# Side-chain requirements for a nanobody against a rhodanese domain-containing protein

A surface that mixes hydrophobic and charged residues poses a chemical problem: a binder must cover the nonpolar groups without leaving charges stripped of water and unpaired. The site examined here, on a rhodanese domain-containing protein from *Pedobacter antarcticus*, was of this kind, with aliphatic side chains lying among glutamates and lysines on helices and neighbouring loops. All structures and binding outcomes came from computation, not experiment.

Target sequence: MDAPEISPADFLLIKDNPSYLVIDVREPGEMPEAKGFPFVKIPLSELQRSIPFLLQNQVILFCHAGVRSLIAAEILKEAYPNKSFFSLKGGILRLPSL

Starting nanobody: QVQLQESGGGLVQPGGSLRLSCAASGSTLTRVNPGWYRQAPGKQREPVAISFFNGRIWYAEPVKGRFTISRDNAQNKVYLQMNSLKPEDTAVYYCWLFDVRGFDESWGQGTQVTVSS

Predicted complex (target, then binder):
Amino acid sequence: MDAPEISPADFLLIKDNPSYLVIDVREPGEMPEAKGFPFVKIPLSELQRSIPFLLQNQVILFCHAGVRSLIAAEILKEAYPNKSFFSLKGGILRLPSL
Amino acid sequence: QVQLQESGGGLVQPGGSLRLSCAASGSTLTRVNPGWYRQAPGKQREPVAISFFNGRIWYAEPVKGRFTISRDNAQNKVYLQMNSLKPEDTAVYYCWLFDVRGFDESWGQGTQVTVSS
Repeated sequence: MDAPEISPADFLLIKDNPSYLVIDVREPGEMPEAKGFPFVKIPLSELQRSIPFLLQNQVILFCHAGVRSLIAAEILKEAYPNKSFFSLKGGILRLPSL
Repeated sequence: QVQLQESGGGLVQPGGSLRLSCAASGSTLTRVNPGWYRQAPGKQREPVAISFFNGRIWYAEPVKGRFTISRDNAQNKVYLQMNSLKPEDTAVYYCWLFDVRGFDESWGQGTQVTVSS
């Protein structure tokens, strides 16, 4: 199933587009630091406990290697079936240094 | 606390099939995300298939159409049916389980799959 992933190349094209919300679902203190684009930090542990209010209809989630963000996308899709959720394929590890 | 034990690995010829099984103890599979990872010699461990808590399934691109993950929540087992096996599928396969509620990640010991003529 190809949804719900976005490639690193496609992510870099839209990372600054305000129509997209980017969420870092990693836990506090994880490396490498995310830099070079707007994002909100909502750890996966908190996301499962309490579904955030979301204004944007298109949301990109990322984690270290791209597995936790797939889980996060499924959680949010269950809560917001009319929104689009994409996991960054391969996580922050596949992004160039920004 | 959670323990995972894989079985079903072995030596198989190209084009053959194997069925991996993973027995879980110390947790139920309801509302958790079991899956399979693999690690080929000299490579990083990579995810192969994930059975999400909501019933949705994810497969890595190289295995789509050839591998099928399934689960039996009543018996606390996760399976990986591997068909049309290729030499590049040779790896140690690890059962994996992620429980978001406790933020718990668990790994099995691994089972060797070797695809060779």

Residues were numbered sequentially along each chain, not by an antibody scheme. Each trial mutated the baseline, meaning the best binder so far, and was compared with it.

## 1. Trp58Leu

Trp58, in the binder's CDR2 loop, hydrogen-bonded to target Glu5 and rested against Leu70. With leucine there, predicted binding was weaker. No reliable pose emerged, but leucine plausibly suffered from lacking both the broad ring and its hydrogen-bond donor.

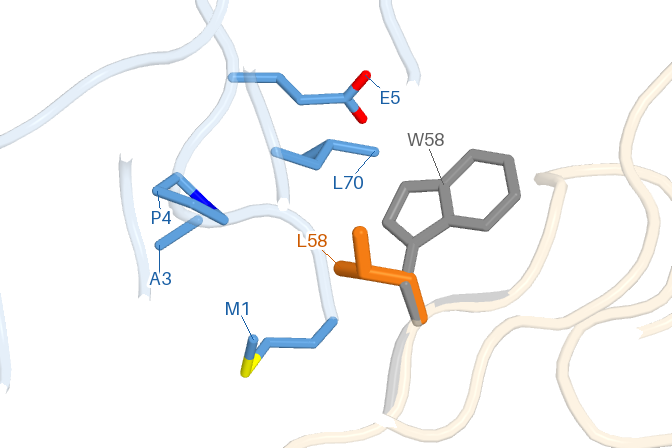
Trp58Leu overlaid on the baseline pose, with the old side chain gray, the new one orange, and target residues, including Glu5 and Leu70, blue. These views use one predicted model apiece and draw its polar contacts as dashes; the text counts only contacts that most of the models share.

## 2. Arg31Leu

Arg31 in CDR1 formed a salt bridge with target Glu78. The mutation was predicted to destabilize the complex. The variant could not be placed with confidence, although loss of the charge pair was a likely cause.

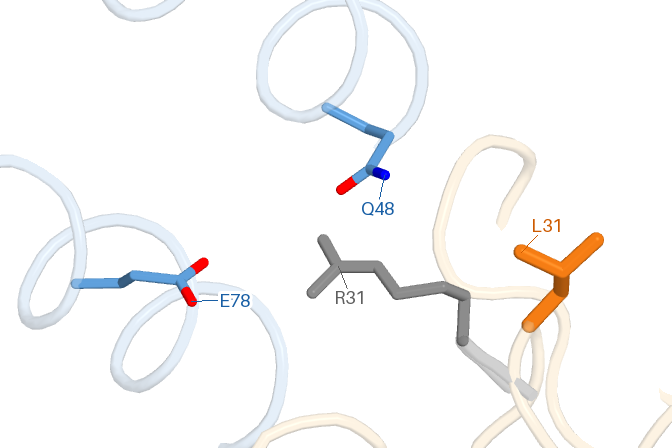
Arg31Leu overlaid on the baseline pose, with target Gln48 and Glu78.

## 3. Arg101Lys and Phe103Ala

In CDR3, Arg101 grazed target Gln48, while Phe103 lay against Glu27 and Leu44. The calculation favored the pair, and both mutations entered the baseline. Lys101 made no persistent contact, and Ala103 only brushed target Glu27 and Ser45. These sparser contacts did not explain the gain, which could not be assigned to either mutation.

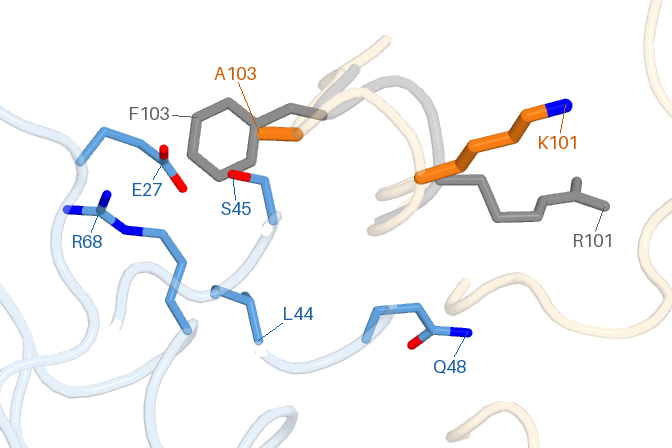
Arg101Lys and Phe103Ala, with target Glu27, Leu44, Ser45 and Gln48.

## 4. Asn54Thr

Asn54 in CDR2 sat against target Glu74 and hydrogen-bonded to it. Threonine was expected to enhance affinity and was carried forward. It kept both interactions, perhaps holding its donor more rigidly on a branched side chain. Elsewhere, binder Trp58 gained packing against target Glu5, while binder Asn33 and Val100 lost theirs against Ile71 and Leu44, respectively.

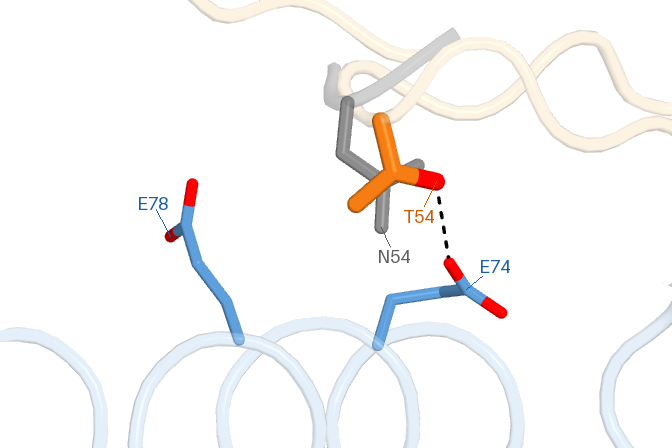
Asn54Thr, with target Glu74 and Glu78.

## 5. Phe52Leu

Phe52 in CDR2 covered Leu70, Ile71 and Glu74 on a target helix. Predicted binding was stronger with leucine, which joined the baseline. Leu52 still touched Ile71 and Glu74, and binder Asn33, Ile50 and Arg56 gained contacts with target Ile71, Val67 and Pro4, respectively. The smaller side chain may have let its neighbours settle closer.

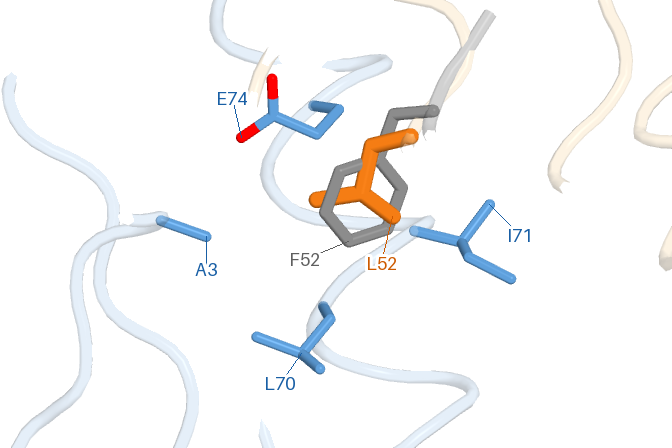
Phe52Leu, with target Leu70, Ile71 and Glu74.

## 6. Leu52Phe and Phe53Val

Binder Leu52 contacted target Ile71 and Glu74, and its neighbour Phe53 lay across Glu74 and Ile75. The combination was strongly disfavored by the calculation and gave no dependable pose. Undoing the previous mutation probably contributed, and valine may have been too short to replace the ring at position 53.

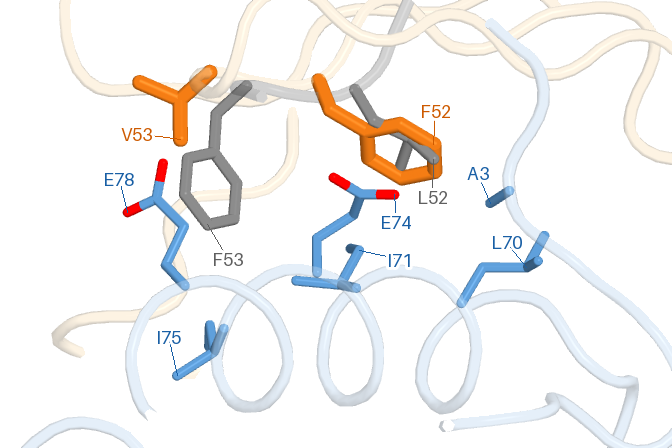
Leu52Phe and Phe53Val, with target Leu70, Ile71, Glu74 and Ile75.

## 7. Phe98Arg

Phe98 in CDR3 spanned target Leu44 and Ile71. Arginine was expected to reduce affinity greatly. It retained only the Ile71 contact, although the backbone at binder Val100 and Gly102 gained hydrogen bonds to target Gln48. These apparently could not offset placing a charge against an aliphatic patch.

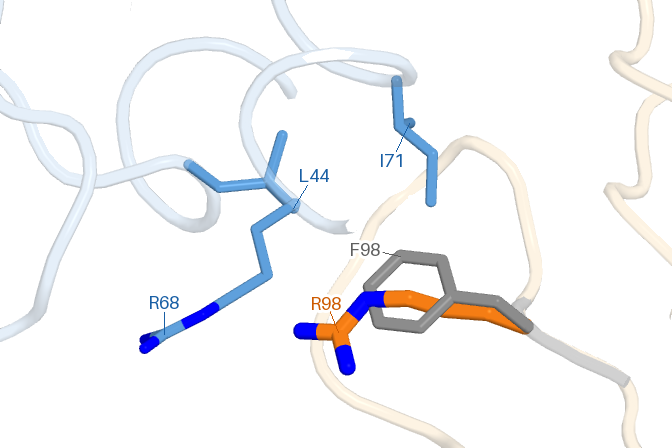
Phe98Arg, with target Leu44, Arg68 and Ile71.

## 8. Arg31Tyr and Arg56Gln

Binder Arg31 paired with target Glu78, while Arg56 in CDR2 formed a salt bridge with Glu74 and lay along Ala3 and Pro4. Predicted binding became much weaker, and the pose was uncertain. Removing positive partners for both glutamates was a plausible cause, but the separate costs were unresolved.

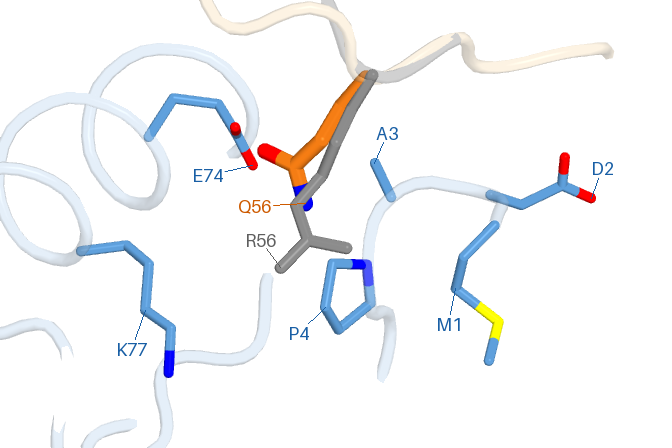
Arg56Gln overlaid on the baseline pose, with target Ala3, Pro4 and Glu74.

## 9. Asn33Ser and Trp58Tyr

Asn33 in CDR1 touched target Ile71; binder Trp58 contacted Leu70 and hydrogen-bonded to Glu5. Together, the mutations were predicted to destabilize the complex. Ser33 scarcely reached Ile71, and Tyr58 packed against Glu5 and Leu70 without the hydrogen bond. Either loss could have been responsible.

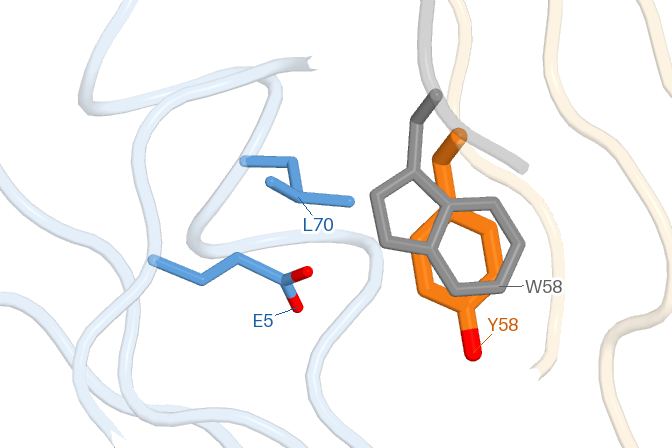
Trp58Tyr, with target Glu5 and Leu70.

## 10. Thr54Ser and Arg56Tyr

Both binder residues engaged target Glu74, Thr54 by a hydrogen bond and Arg56 by a salt bridge. The calculation strongly disfavored their replacement. Ser54 still bonded to Glu74, but Tyr56 left it, contacting target Ala3, Pro4 and Leu70 and hydrogen-bonding to Glu5. Nearby binder residues traded packing against Ile71 and Ile75 for hydrogen bonds to Glu74, while binder Trp96 reached Ile71. Leaving Glu74 with neither charge nor cover from position 56 may have mattered, though serine could also have contributed.

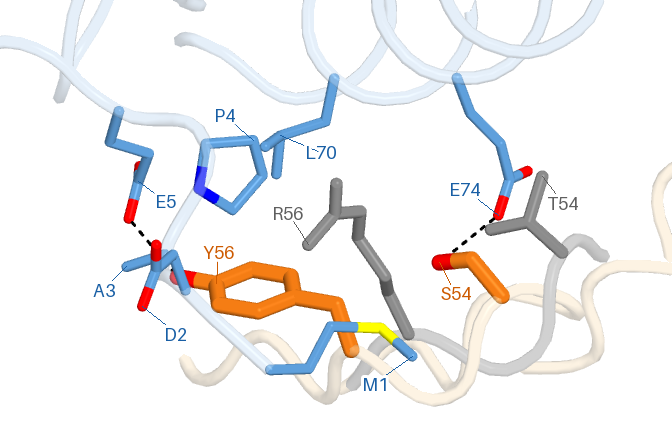
Thr54Ser and Arg56Tyr, with target Ala3, Pro4, Glu5, Leu70 and Glu74.

## 11. Thr54Ser and Val100Asp

In the baseline, Thr54 hydrogen-bonded to target Glu74, and Val100 in CDR3 leaned on Ile75. A large reduction in affinity was expected from this pair. No pose was trustworthy, but aspartate probably suited the nonpolar Ile75 poorly. Serine's role again remained unseparated.

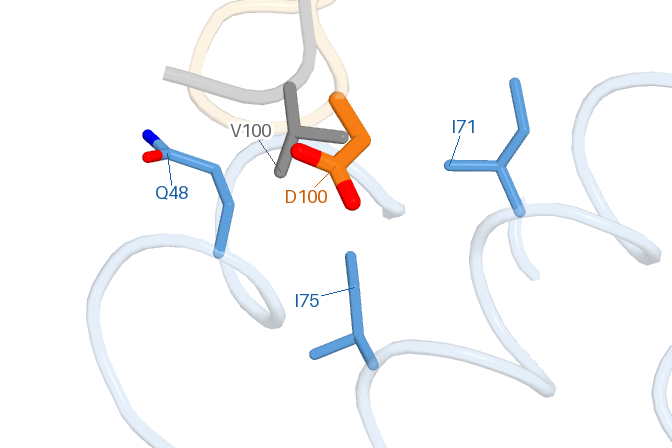
Val100Asp overlaid on the baseline pose, with target Gln48, Ile71 and Ile75.

## 12. Arg56His and Val100Leu

Binder Arg56 contacted target Ala3, Pro4 and Glu74, and Val100 touched Ile75. Predicted binding was essentially unchanged, so the baseline stood. His56 lay against target Met1, Ala3 and Glu74, hydrogen-bonding to the last. Leu100 kept the Ile75 contact and gained a backbone hydrogen bond to target Gln48, as binder Lys101 lost its own. The salt bridge thus appeared replaceable, at least in this pairing.

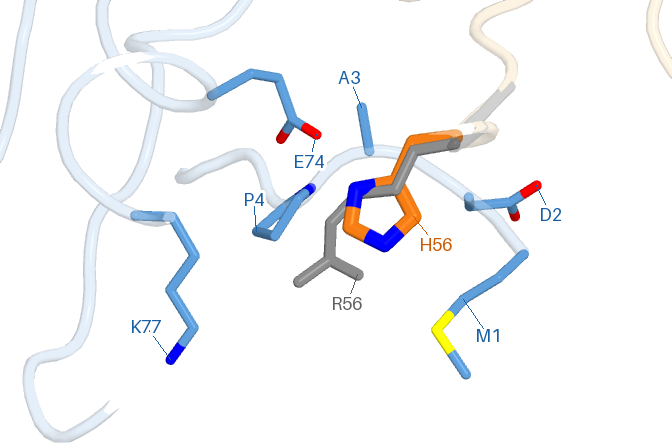
Arg56His, with target Met1, Ala3, Pro4 and Glu74.

## 13. Arg31Ile

This mutation exchanged the binder's salt-bridge partner for target Glu78 for a branched hydrocarbon. It was predicted to destabilize the complex severely, and no clear pose was obtained. Together with Arg31Leu, it suggested that nonpolar bulk could not substitute for the charge.

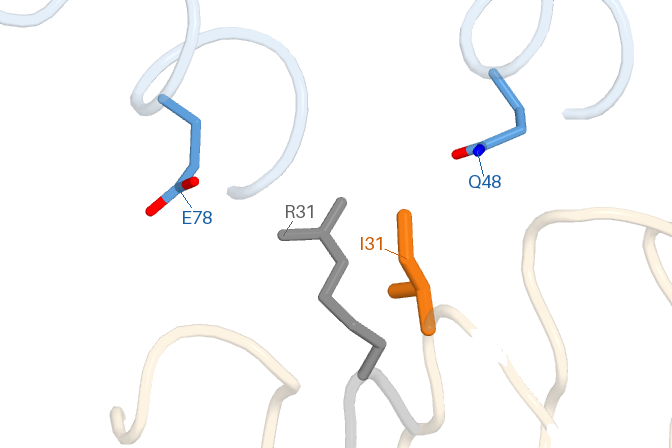
Arg31Ile, with target Gln48 and Glu78.

## 14. Phe53Asn

The ring of binder Phe53 covered target Glu74 and Ile75. Asparagine made predicted binding far weaker. Its contacts could not be established, but a small polar amide presumably offered too little surface to cover that stretch of helix.

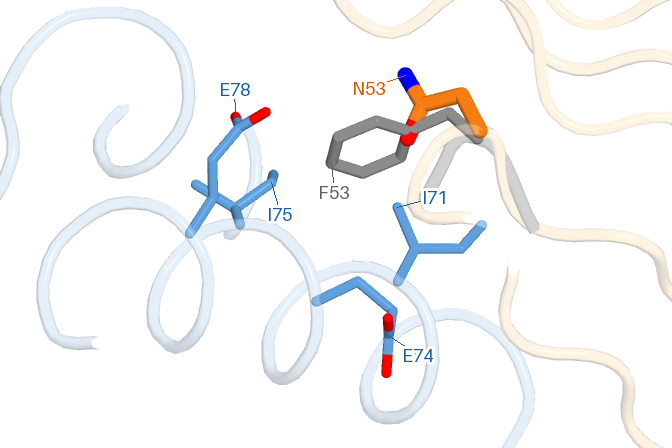
Phe53Asn overlaid on the baseline pose, with target Glu74 and Ile75.

## 15. Phe53Lys and Trp96Ile

Binder Phe53 lay over target Glu74 and Ile75, and Trp96 in CDR3 touched Val67. The double mutation was heavily disfavored by the calculation, leaving no reliable pose. Despite the nearby glutamates, lysine may have been a poor substitute for the ring, although losing the tryptophan could also have been costly.

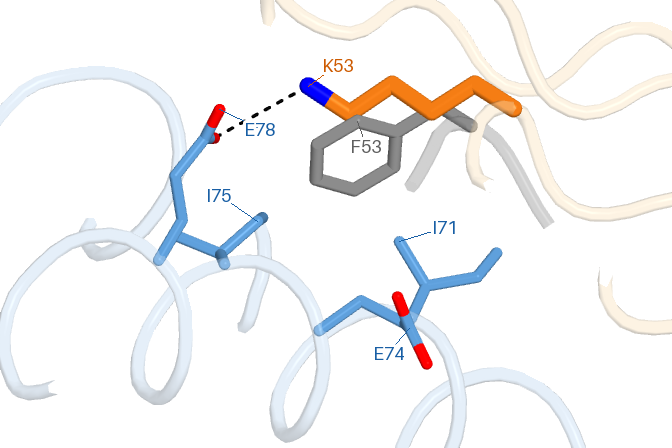
Phe53Lys, with target Glu74, Ile75 and Glu78.

## 16. Asn33Met and Ile57Tyr

Binder Asn33 contacted target Ile71, and Ile57 in CDR2 shared a backbone-to-backbone hydrogen bond with Ala3. These mutations were expected to reduce affinity sharply. Met33 still touched Ile71, and Tyr57 bonded to the backbone of target Met1 as well as Ala3. Other backbone hydrogen bonds appeared, but binder Leu52, Arg56 and Phe98 lost packing against target Ile71, Glu74 and Leu44, respectively. The added bulk may have displaced them.

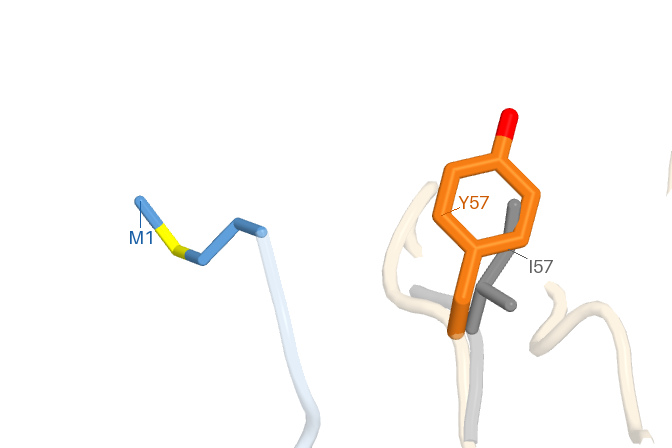
Ile57Tyr, with target Met1.

## 17. Arg56Trp and Ile57Leu

Binder Arg56 lay along target Ala3 and Pro4 and paired with Glu74, while Ile57 bonded to the Ala3 backbone. The pair was predicted to stabilize the complex and was adopted. Trp56 contacted target Ala3, Pro4, Ala73, Glu74 and Lys77, and Leu57 made backbone hydrogen bonds with Met1 and Ala3. Binder Asn33 and the Phe53 backbone gained hydrogen bonds to Glu74, Phe53 shifted from Ile75 to Glu78, and some packing against Ile71 was lost. Similar rearrangements accompanied trial 10, so they were unlikely to explain the gain alone. The indole's reach from the target's N terminus to its helix may have outweighed the lost salt bridge, but neither mutation was tried separately.

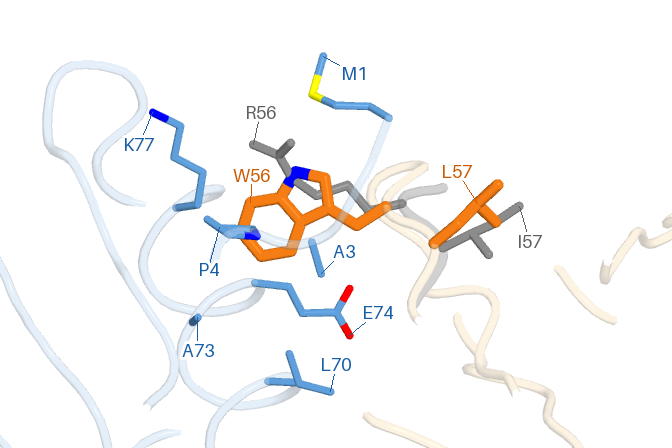
Arg56Trp and Ile57Leu, with target Met1, Ala3, Pro4, Ala73, Glu74 and Lys77.

## The resulting design and the preferences of the site

The best design combined Phe52Leu, Asn54Thr, Arg56Trp, Ile57Leu, Arg101Lys and Phe103Ala. Its interface was modelled with confidence, and its predicted binding was much stronger than that of the starting nanobody.

Final sequence: QVQLQESGGGLVQPGGSLRLSCAASGSTLTRVNPGWYRQAPGKQREPVAISLFTGWLWYAEPVKGRFTISRDNAQNKVYLQMNSLKPEDTAVYYCWLFDVKGADESWGQGTQVTVSS

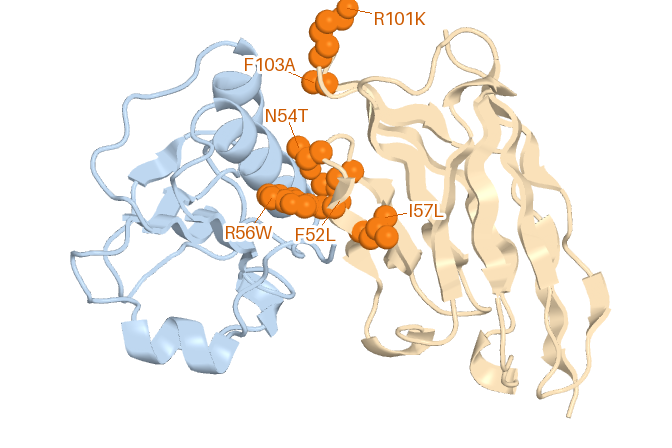
The final complex, with the target pale blue, the binder pale orange and side chains differing from the start as orange spheres.

The predictions favored an interface centred on CDR2, which joined the target's N-terminal segment to the helical face running from Val67 to Glu78. In that loop they preferred leucine to phenylalanine at 52, an aromatic ring at 53, and threonine at 54 as a hydrogen-bond donor to target Glu74. Position 56 accommodated arginine, histidine or tryptophan, all of which stayed in contact with Glu74; tryptophan did best, in combination with Leu57, whose contacts ran through the backbone. Tryptophan was also preferred at 58, where it both covered target Leu70 and bonded to Glu5.

Outside CDR2, the calculations favored arginine at 31 opposite target Glu78 and phenylalanine at 98 against Ile71. They accepted valine or leucine at 100 beside Ile75 and did not require a ring at 103. They disfavored aliphatic replacements at 31 or 58, a small polar residue at 53 and a positive charge at 98. Aspartate at 100, serine at 54, tyrosine at 56 and extra bulk at 33 and 57 also appeared best avoided, though that evidence came only from paired mutations.